# Tuning a nanobody against a bacterial DUF4440 protein

The starting design is a nanobody that lies across a helix of a bacterial DUF4440 domain-containing protein.

Target: MTLPNWPTSAPEDEILALSLAKFGWKTSGDIDCVEELFDDELHFVHITGHVSSKREWIDELRSGRFVYETIEPKGASVAMKDGEAVLTGRAVFTVRMGEHRGVYRLQFTETYVWKGGAWKLRELLTSTY

Starting nanobody: EVQLVESGGGLVQPGRSLTLSCAASGFTVSNYVMGWYRQAPGKQRELVAAIAKGVTLYIDSVRGRFTISRDNAKNSIYLQMNSLRPEDTALYYCARFDVKYGGGFGILYWGQGTQVTVSS

A model of the two together, with the target as the first chain:
């Protein structure tokens, strides 16, 4: 028997939890988990306009050329659109690239697709705010 | 068996503070995204705050007033609620998100809830 108050599906909450988990994996160096979340056709647009594929970005993380030191979320919301989930949010990122360390206030849009029985992050757009 | 047991609710005046506790058993809280939900009479359950490894998230109406935290040694999470308002009156639930990959879905586990009533 299910719990008496089992809520109906709340995919928006699942997406919020996934995005928060992703931030935790990024800062803890759990790159296997980050890689599993990424769709194979990931389109990651950085604040510079540079676009990374899944393979390229995972290589940056595994090599240590890019390190997430801290991520402080400032809010997020999720909208369901055409069977996809679109999260928009803001956070303060402290990152290290080689010997350069930077603090960035980023606004991001994360598009999740349902694929093979799981949500996968398909597109990540970032800009400063 | 996964169990979540909330405690710490009560009746308080506006402007006061409460700390909610959630004791977990059957799993290690630090391996999961954990959260607090609340359900006010006649409303749908809403996420209030969530915590993952090293990061937290809050809805706008509680940001700056509520703090979610985790004590791994006690396998527990907490919600510190300051500057309470009548609109914070609700049944508060501790929740675990199952964010495993490789075939898992975000199945939520809930506790029984603890009532917070903010009234004059």
């Amino acid at each position: 028997m299910t719990l008496p108050n089992w809520p109906t599906s709340a995919p928006e909450d699942e997406i919020l939890a996934l995005s928060l988990a992703k931030f935790g994996w990024k800062t803890s160096g759990d790159i296997d988990c980050v890689e599993e979340l990424f769709d194979d056709e990931l389109h990651f647009v950085h604040i510079t306009g540079h676009v990374s594929s899944k393979r390229e970005w995972i290589d940056e993380l595994r090599s240590g050329r890019f390190v997430y030191e801290t991520i402080e979320p400032k809010g997020a919301s999720v909208a369901m659109k055409d069977g996809e989930a679109v999260l928009t949010g803001r956070a303060v990122f402290t990152v290290r690239m080689g010997e350069h360390r930077g603090v960035y206030r980023l606004q991001f849009t994360e598009t999740y697709v349902w694929k093979g029985g799981a949500w996968k992050l398909r597109e990540l757009l970032t800009s400063t705010y | 068996e996964v169990q979540l047991v909330e405690s710490g609710g009560g009746l308080v005046q506006p402007g006061r503070s409460l700390t909610l506790s959630c004791a977990a058993s059957g799993f290690t809280v630090s391996n999961y995204v954990m959260g607090w939900y609340r359900q006010a009479p006649g409303k749908q359950r809403e996420l209030v705050a969530a915590i993952a490894k090293g990061v937290t998230l809050y809805i706008d109406s509680v940001r700056g007033r509520f703090t979610i935290s985790r004590d791994n040694a006690k396998n527990s999470i907490y919600l510190q609620m300051n500057s309470l308002r009548p609109e914070d009156t609700a049944l508060y639930y501790c929740a675990r998100f199952d964010v495993k990959y490789g075939g898992g879905f975000g199945i939520l586990y809930w506790g029984q809830g603890t009532q917070v009533t903010v009234s004059s």

Numbering runs sequentially along each chain, not by an antibody scheme. The binder's V33, F97 and V99 gather around target A17, while its framework Y37 hydrogen-bonds to target D13. CDR2 covers target L20 and reaches a neighbouring strand, and the binder's W110 rests on target W6. However plausible, all structures and binding effects here are computed, not measured.

## Mutant 1: V55->W, F97->Y, L108->M

In CDR2, V55 nestles against target L20, F23, I71 and P73. In CDR3, F97 lies on target D13 and A17, and L108 grazes target W6. The mutant ranks far worse than the start. No reliable pose emerges, so although tryptophan may be too bulky at 55, no single change can be blamed.

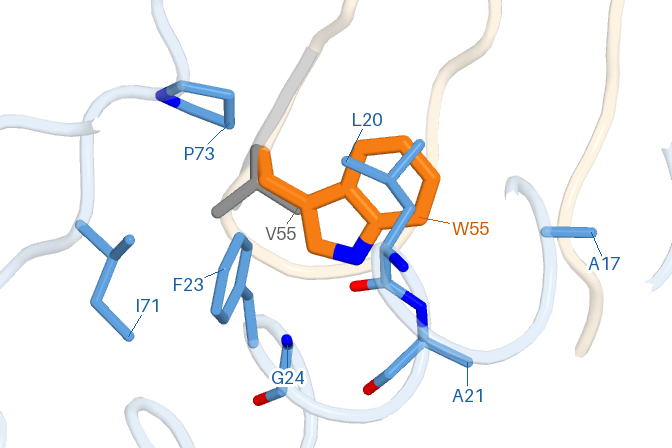
V55->W laid onto the earlier pose near target L20, F23 and P73, with the old side chain gray, the new one orange and target residues blue. Each close-up shows one of several predicted models, with close polar atoms joined by dashes; the discussion ignores those that don't recur across predictions.

## Mutant 2: V55->I

This adds one carbon to the valine facing target L20, F23, I71 and P73. Binding is predicted to be weaker than for the start. Isoleucine touches the same residues, so the contacts don't explain the loss.

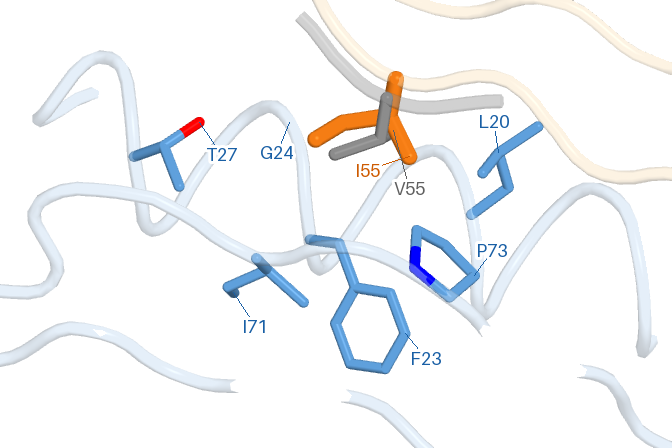
V55->I beside target L20, F23, I71 and P73.

## Mutant 3: V33->E

V33, in CDR1, covers target A17 and A21. With glutamate there, the design ranks far worse than the start and cannot be placed with confidence. Alanine side chains offer a carboxylate no partner, so burying the charge is probably costly.

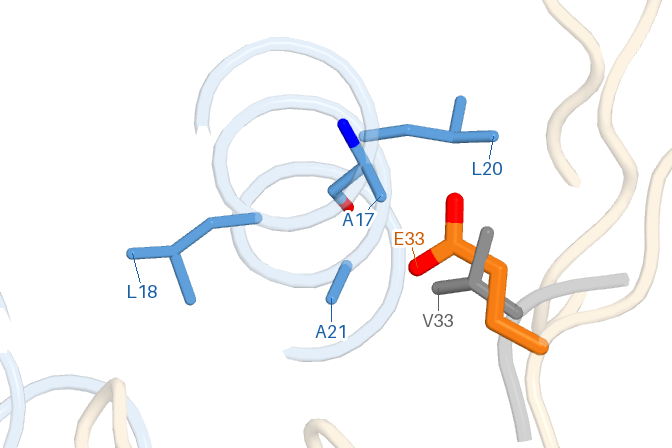
V33->E near target A17 and A21.

## Mutant 4: I51->F

I51, in CDR2, only brushes target L20. This mutant ranks far worse than the start. Phenylalanine finds no lasting contact, V33 loses target A17, and Y37 loses its hydrogen bond to target D13. The ring may disturb how the whole binding face sits.

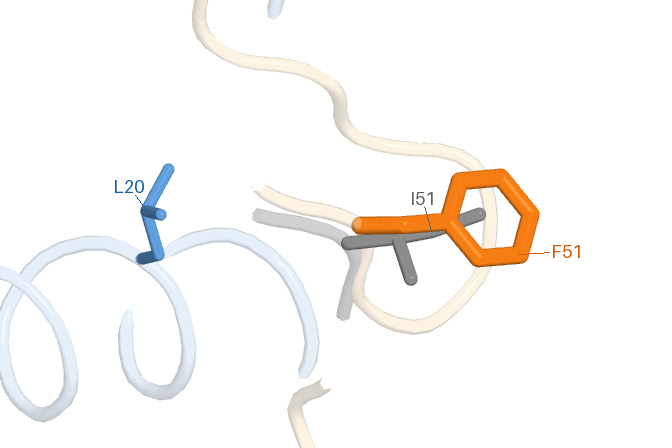
I51->F near target L20.

## Mutant 5: T56->I

T56, in CDR2, lightly touches target L20 and P73. The mutant is predicted to bind more weakly than the start. Isoleucine only skims target P73, although R45 gains a salt bridge to target D13 and Y101 meets target C33. Those gains leave the decline unexplained: extra contacts need not mean a better design.

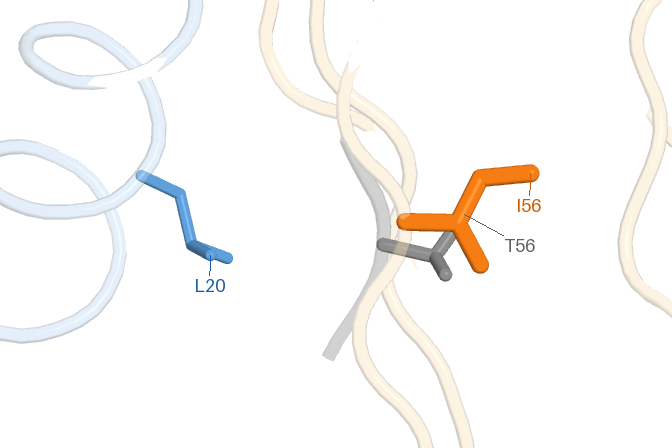
T56->I near target L20.

## Mutant 6: F105->V

F105, in CDR3, leans on target W114. Valine ranks better than the start, making this the running best. It gives up that contact and just reaches target E14. The contacts show no obvious gain, though a smaller residue might let the loop settle more comfortably.

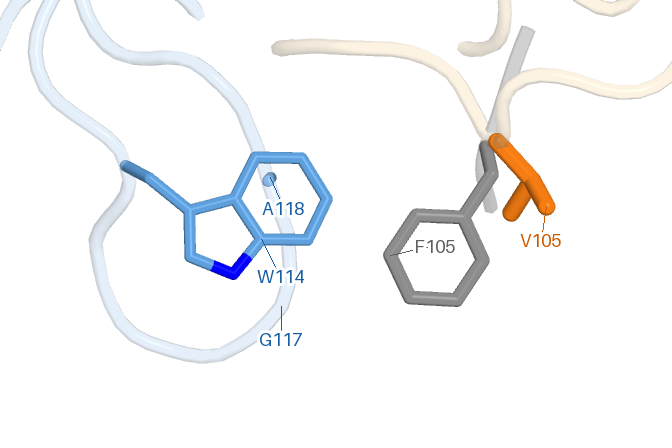
F105->V near target W114, G117 and A118.

## Mutant 7: A50->M

A50, at the start of CDR2, scarcely reaches target L20. Predicted binding is tighter than for the running best, so M50 is carried forward with V105. Methionine lies against target L16, A17 and L20. Its flexible, nonpolar chain probably fills space along the helix that alanine leaves empty.

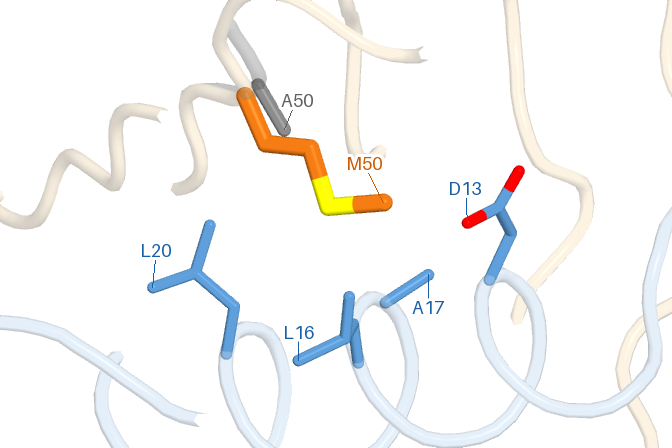
A50->M beside target L16, A17 and L20.

## Mutant 8: Y101->K, G106->N, I107->R

Within CDR3, Y101 now rests on target D32, C33 and E36, G106 has no stable partner, and I107 grazes target W6. The mutant ranks about level with the running best and is not kept. Lysine retains target C33, asparagine brushes target E14, and arginine hydrogen-bonds to target N5. Gains and losses may cancel.

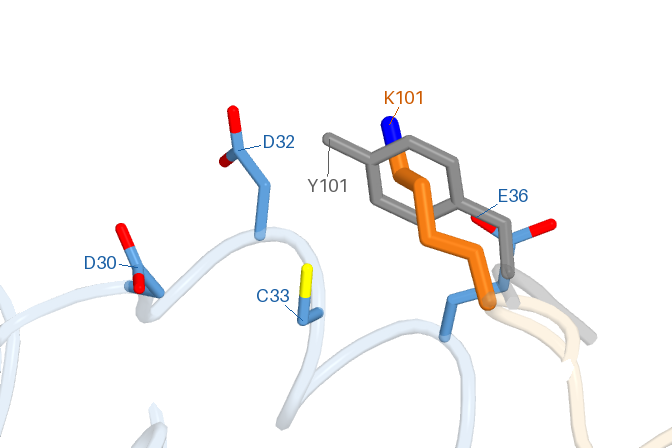
Y101->K near target D32, C33 and E36.

## Mutant 9: V55->I

With M50 and V105 in place, V55 contacts target L20, F23 and P73. Predicted binding is essentially unchanged, and the running best stands. Isoleucine keeps those partners, while K53 gains target G24 and Y101 loses target D32. The same change hurts in mutant 2, so its effect seems to depend on the surrounding sequence.

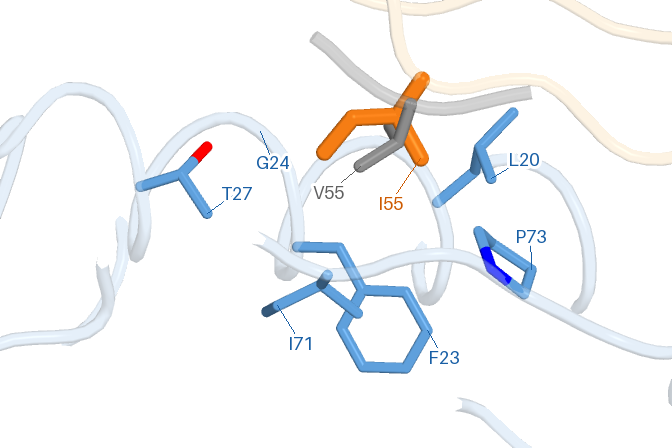
V55->I beside target L20, F23, G24 and P73.

## Mutant 10: I107->R

I107, in glancing contact with target W6, now changes alone. The ranking hardly moves, so isoleucine stays. Arginine merely skims target N5, without the hydrogen bond of mutant 8, and W110 loses target P7. This position appears to contribute little.

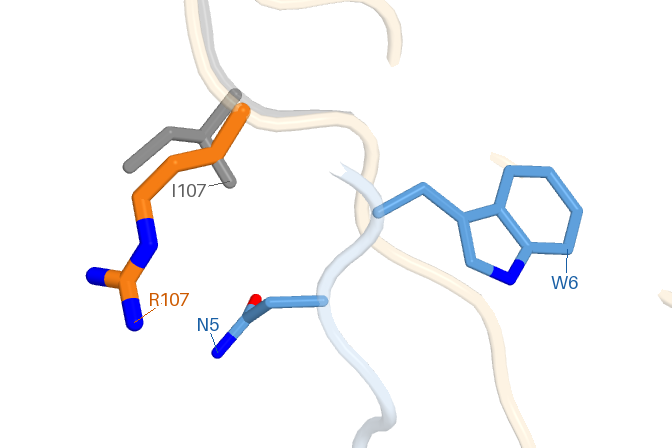
I107->R near target N5 and W6.

## Mutant 11: T56->P, V105->F, I107->P

T56 brushes target L20 and P73, V105 sits against target E14, and I107 grazes target W6. The result roughly ties with the running best, and nothing is carried forward. P56 keeps the light contacts, F105 meets target E14 and W119, and P107 has no consistent partner.

Elsewhere, the G102 backbone gains a hydrogen bond to target K120, and K53 shifts from target S28 to G24. V55 loses target F23 and W110 loses target P7. The other changes could be masking a cost of restoring phenylalanine.

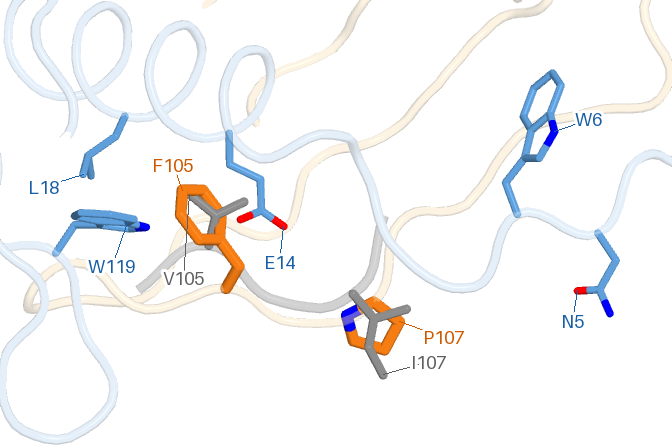
V105->F and I107->P near target W6, E14 and W119.

## Mutant 12: M50->V, L57->S, G104->W

M50 spans target L16, A17 and L20, L57 contacts target L20 and G75, and G104 skims target A118 and W119. This combination ranks worse than the running best. V50 and S57 hold only target L20, while tryptophan lightly touches target E14, W114 and W119. L47 gains target D13, but Y101 and W110 lose contacts. Thinner hydrophobic packing by CDR2 is a plausible cause, though it isn't isolated.

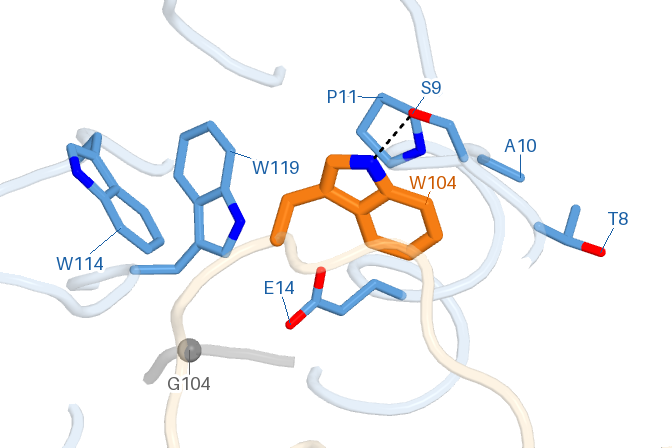
G104->W near target E14, W114 and W119, with the old binder laid onto the new pose.

## Mutant 13: M50->N, A52->M, F97->E

All of these face the central helix: M50 on target L16, A17 and L20, A52 on target L20, and F97 on target A17. The mutant is predicted to bind far more weakly than the running best. There is no trustworthy pose to inspect. Polar groups probably suit this greasy patch poorly, and methionine at 52 may add crowding.

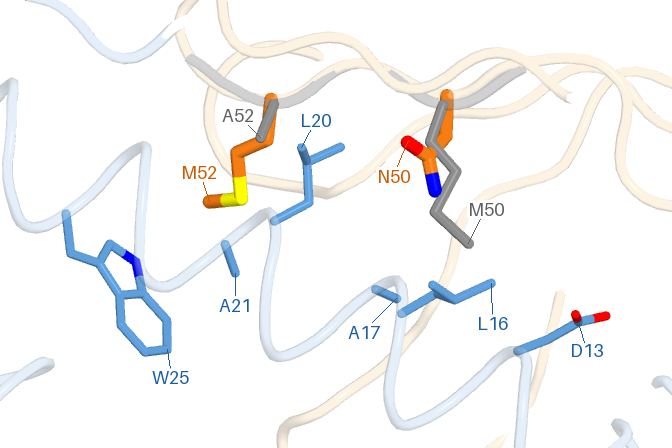
M50->N and A52->M laid onto the earlier pose near target L16, A17 and L20.

## Mutant 14: Y109->I

Y109, at the end of CDR3, rests on target L3. The change leaves the ranking about where it was and is dropped. Isoleucine makes no persistent contact, Y93 gains target W6, and Y101 and W110 lose target D32 and P7, respectively. The contact with target L3 looks dispensable.

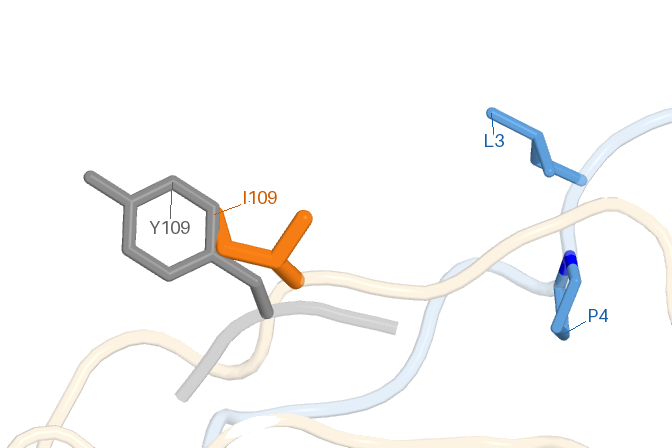
Y109->I near target L3 and P4.

## Mutant 15: G104->I

G104, in CDR3, lies just within reach of target A118 and W119. Predicted binding is much like that of the running best, which keeps its glycine. Isoleucine finds no regular partner, V99 loses target L18, and Y101 loses target D32. The added bulk apparently has nothing useful to fill.

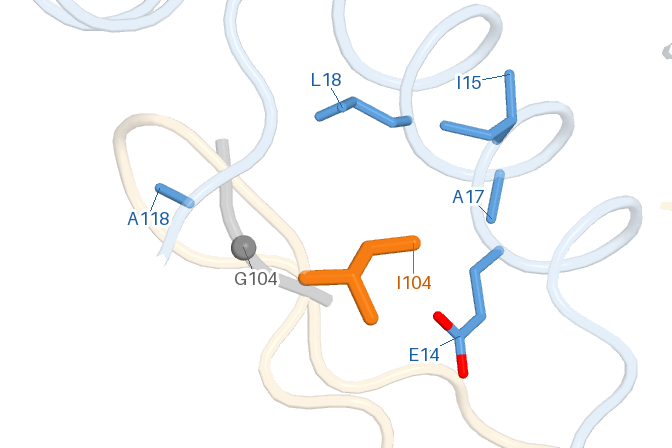
G104->I near target E14, L18 and A118.

## Mutant 16: V55->I, T56->P, Y101->K

V55 contacts target L20, F23 and P73, T56 brushes target L20 and P73, and Y101 lies on target D32, C33 and E36. Together the changes rank better than the running best, and all are kept. I55 and P56 retain the same partners, while K101 holds only target E36, whose negative charge may suit it. K53 gains target G24, and the G102 backbone hydrogen-bonds to target K120.

Each change has already appeared in a tied mutant, and both new contacts occur in mutant 11. The benefit may therefore lie in the combination, and the contacts alone don't account for it.

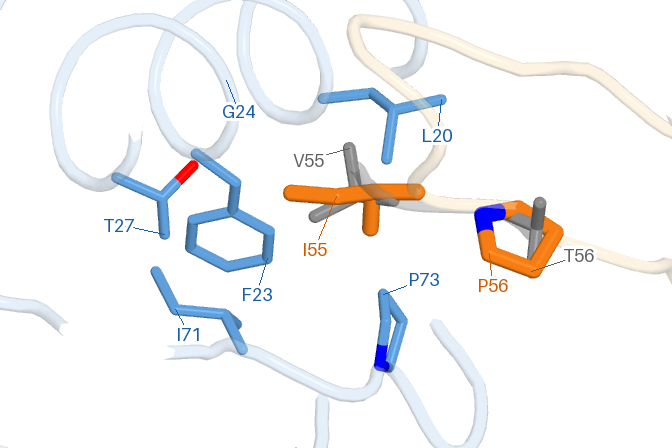
V55->I and T56->P near target L20, F23 and P73.

## The final design: A50->M, V55->I, T56->P, Y101->K, F105->V

Mutant 16 is the overall best. It ranks far better than the start, with a confidently predicted interface.

Final nanobody: EVQLVESGGGLVQPGRSLTLSCAASGFTVSNYVMGWYRQAPGKQRELVAMIAKGIPLYIDSVRGRFTISRDNAKNSIYLQMNSLRPEDTALYYCARFDVKKGGGVGILYWGQGTQVTVSS

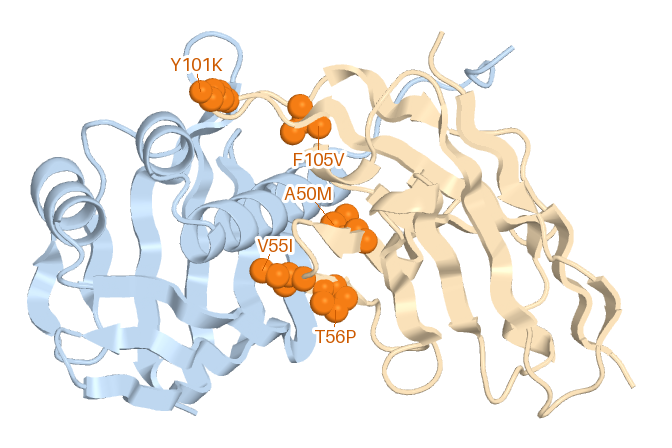
The final complex, with the target pale blue, the binder pale orange and side chains that differ from the start as orange spheres.

## What this target wants

The predictions favor a nonpolar surface over target L16, A17, L20 and A21. The binder supplies it with V33, M50, A52, L57, F97 and V99, flanked by Y37 hydrogen-bonding to target D13 and W110 resting on target W6. A long, flexible hydrophobic side chain at 50 gives the most readily explained gain.

Around that core, they favor a medium aliphatic residue at 55, with isoleucine coming out ahead only alongside P56 and K101. In CDR3, valine is preferred to phenylalanine at 105, and the G102 and G103 backbones hydrogen-bond to target K120 and W119. Single changes at 104, 107 and 109 make little difference.

The predictions argue against glutamate at 33, phenylalanine at 51 and isoleucine at 56. Less certainly, because the evidence comes from combined changes, they also disfavor a large ring at 55, shorter side chains at 50 and 57, and polar or charged ones at 50 and 97.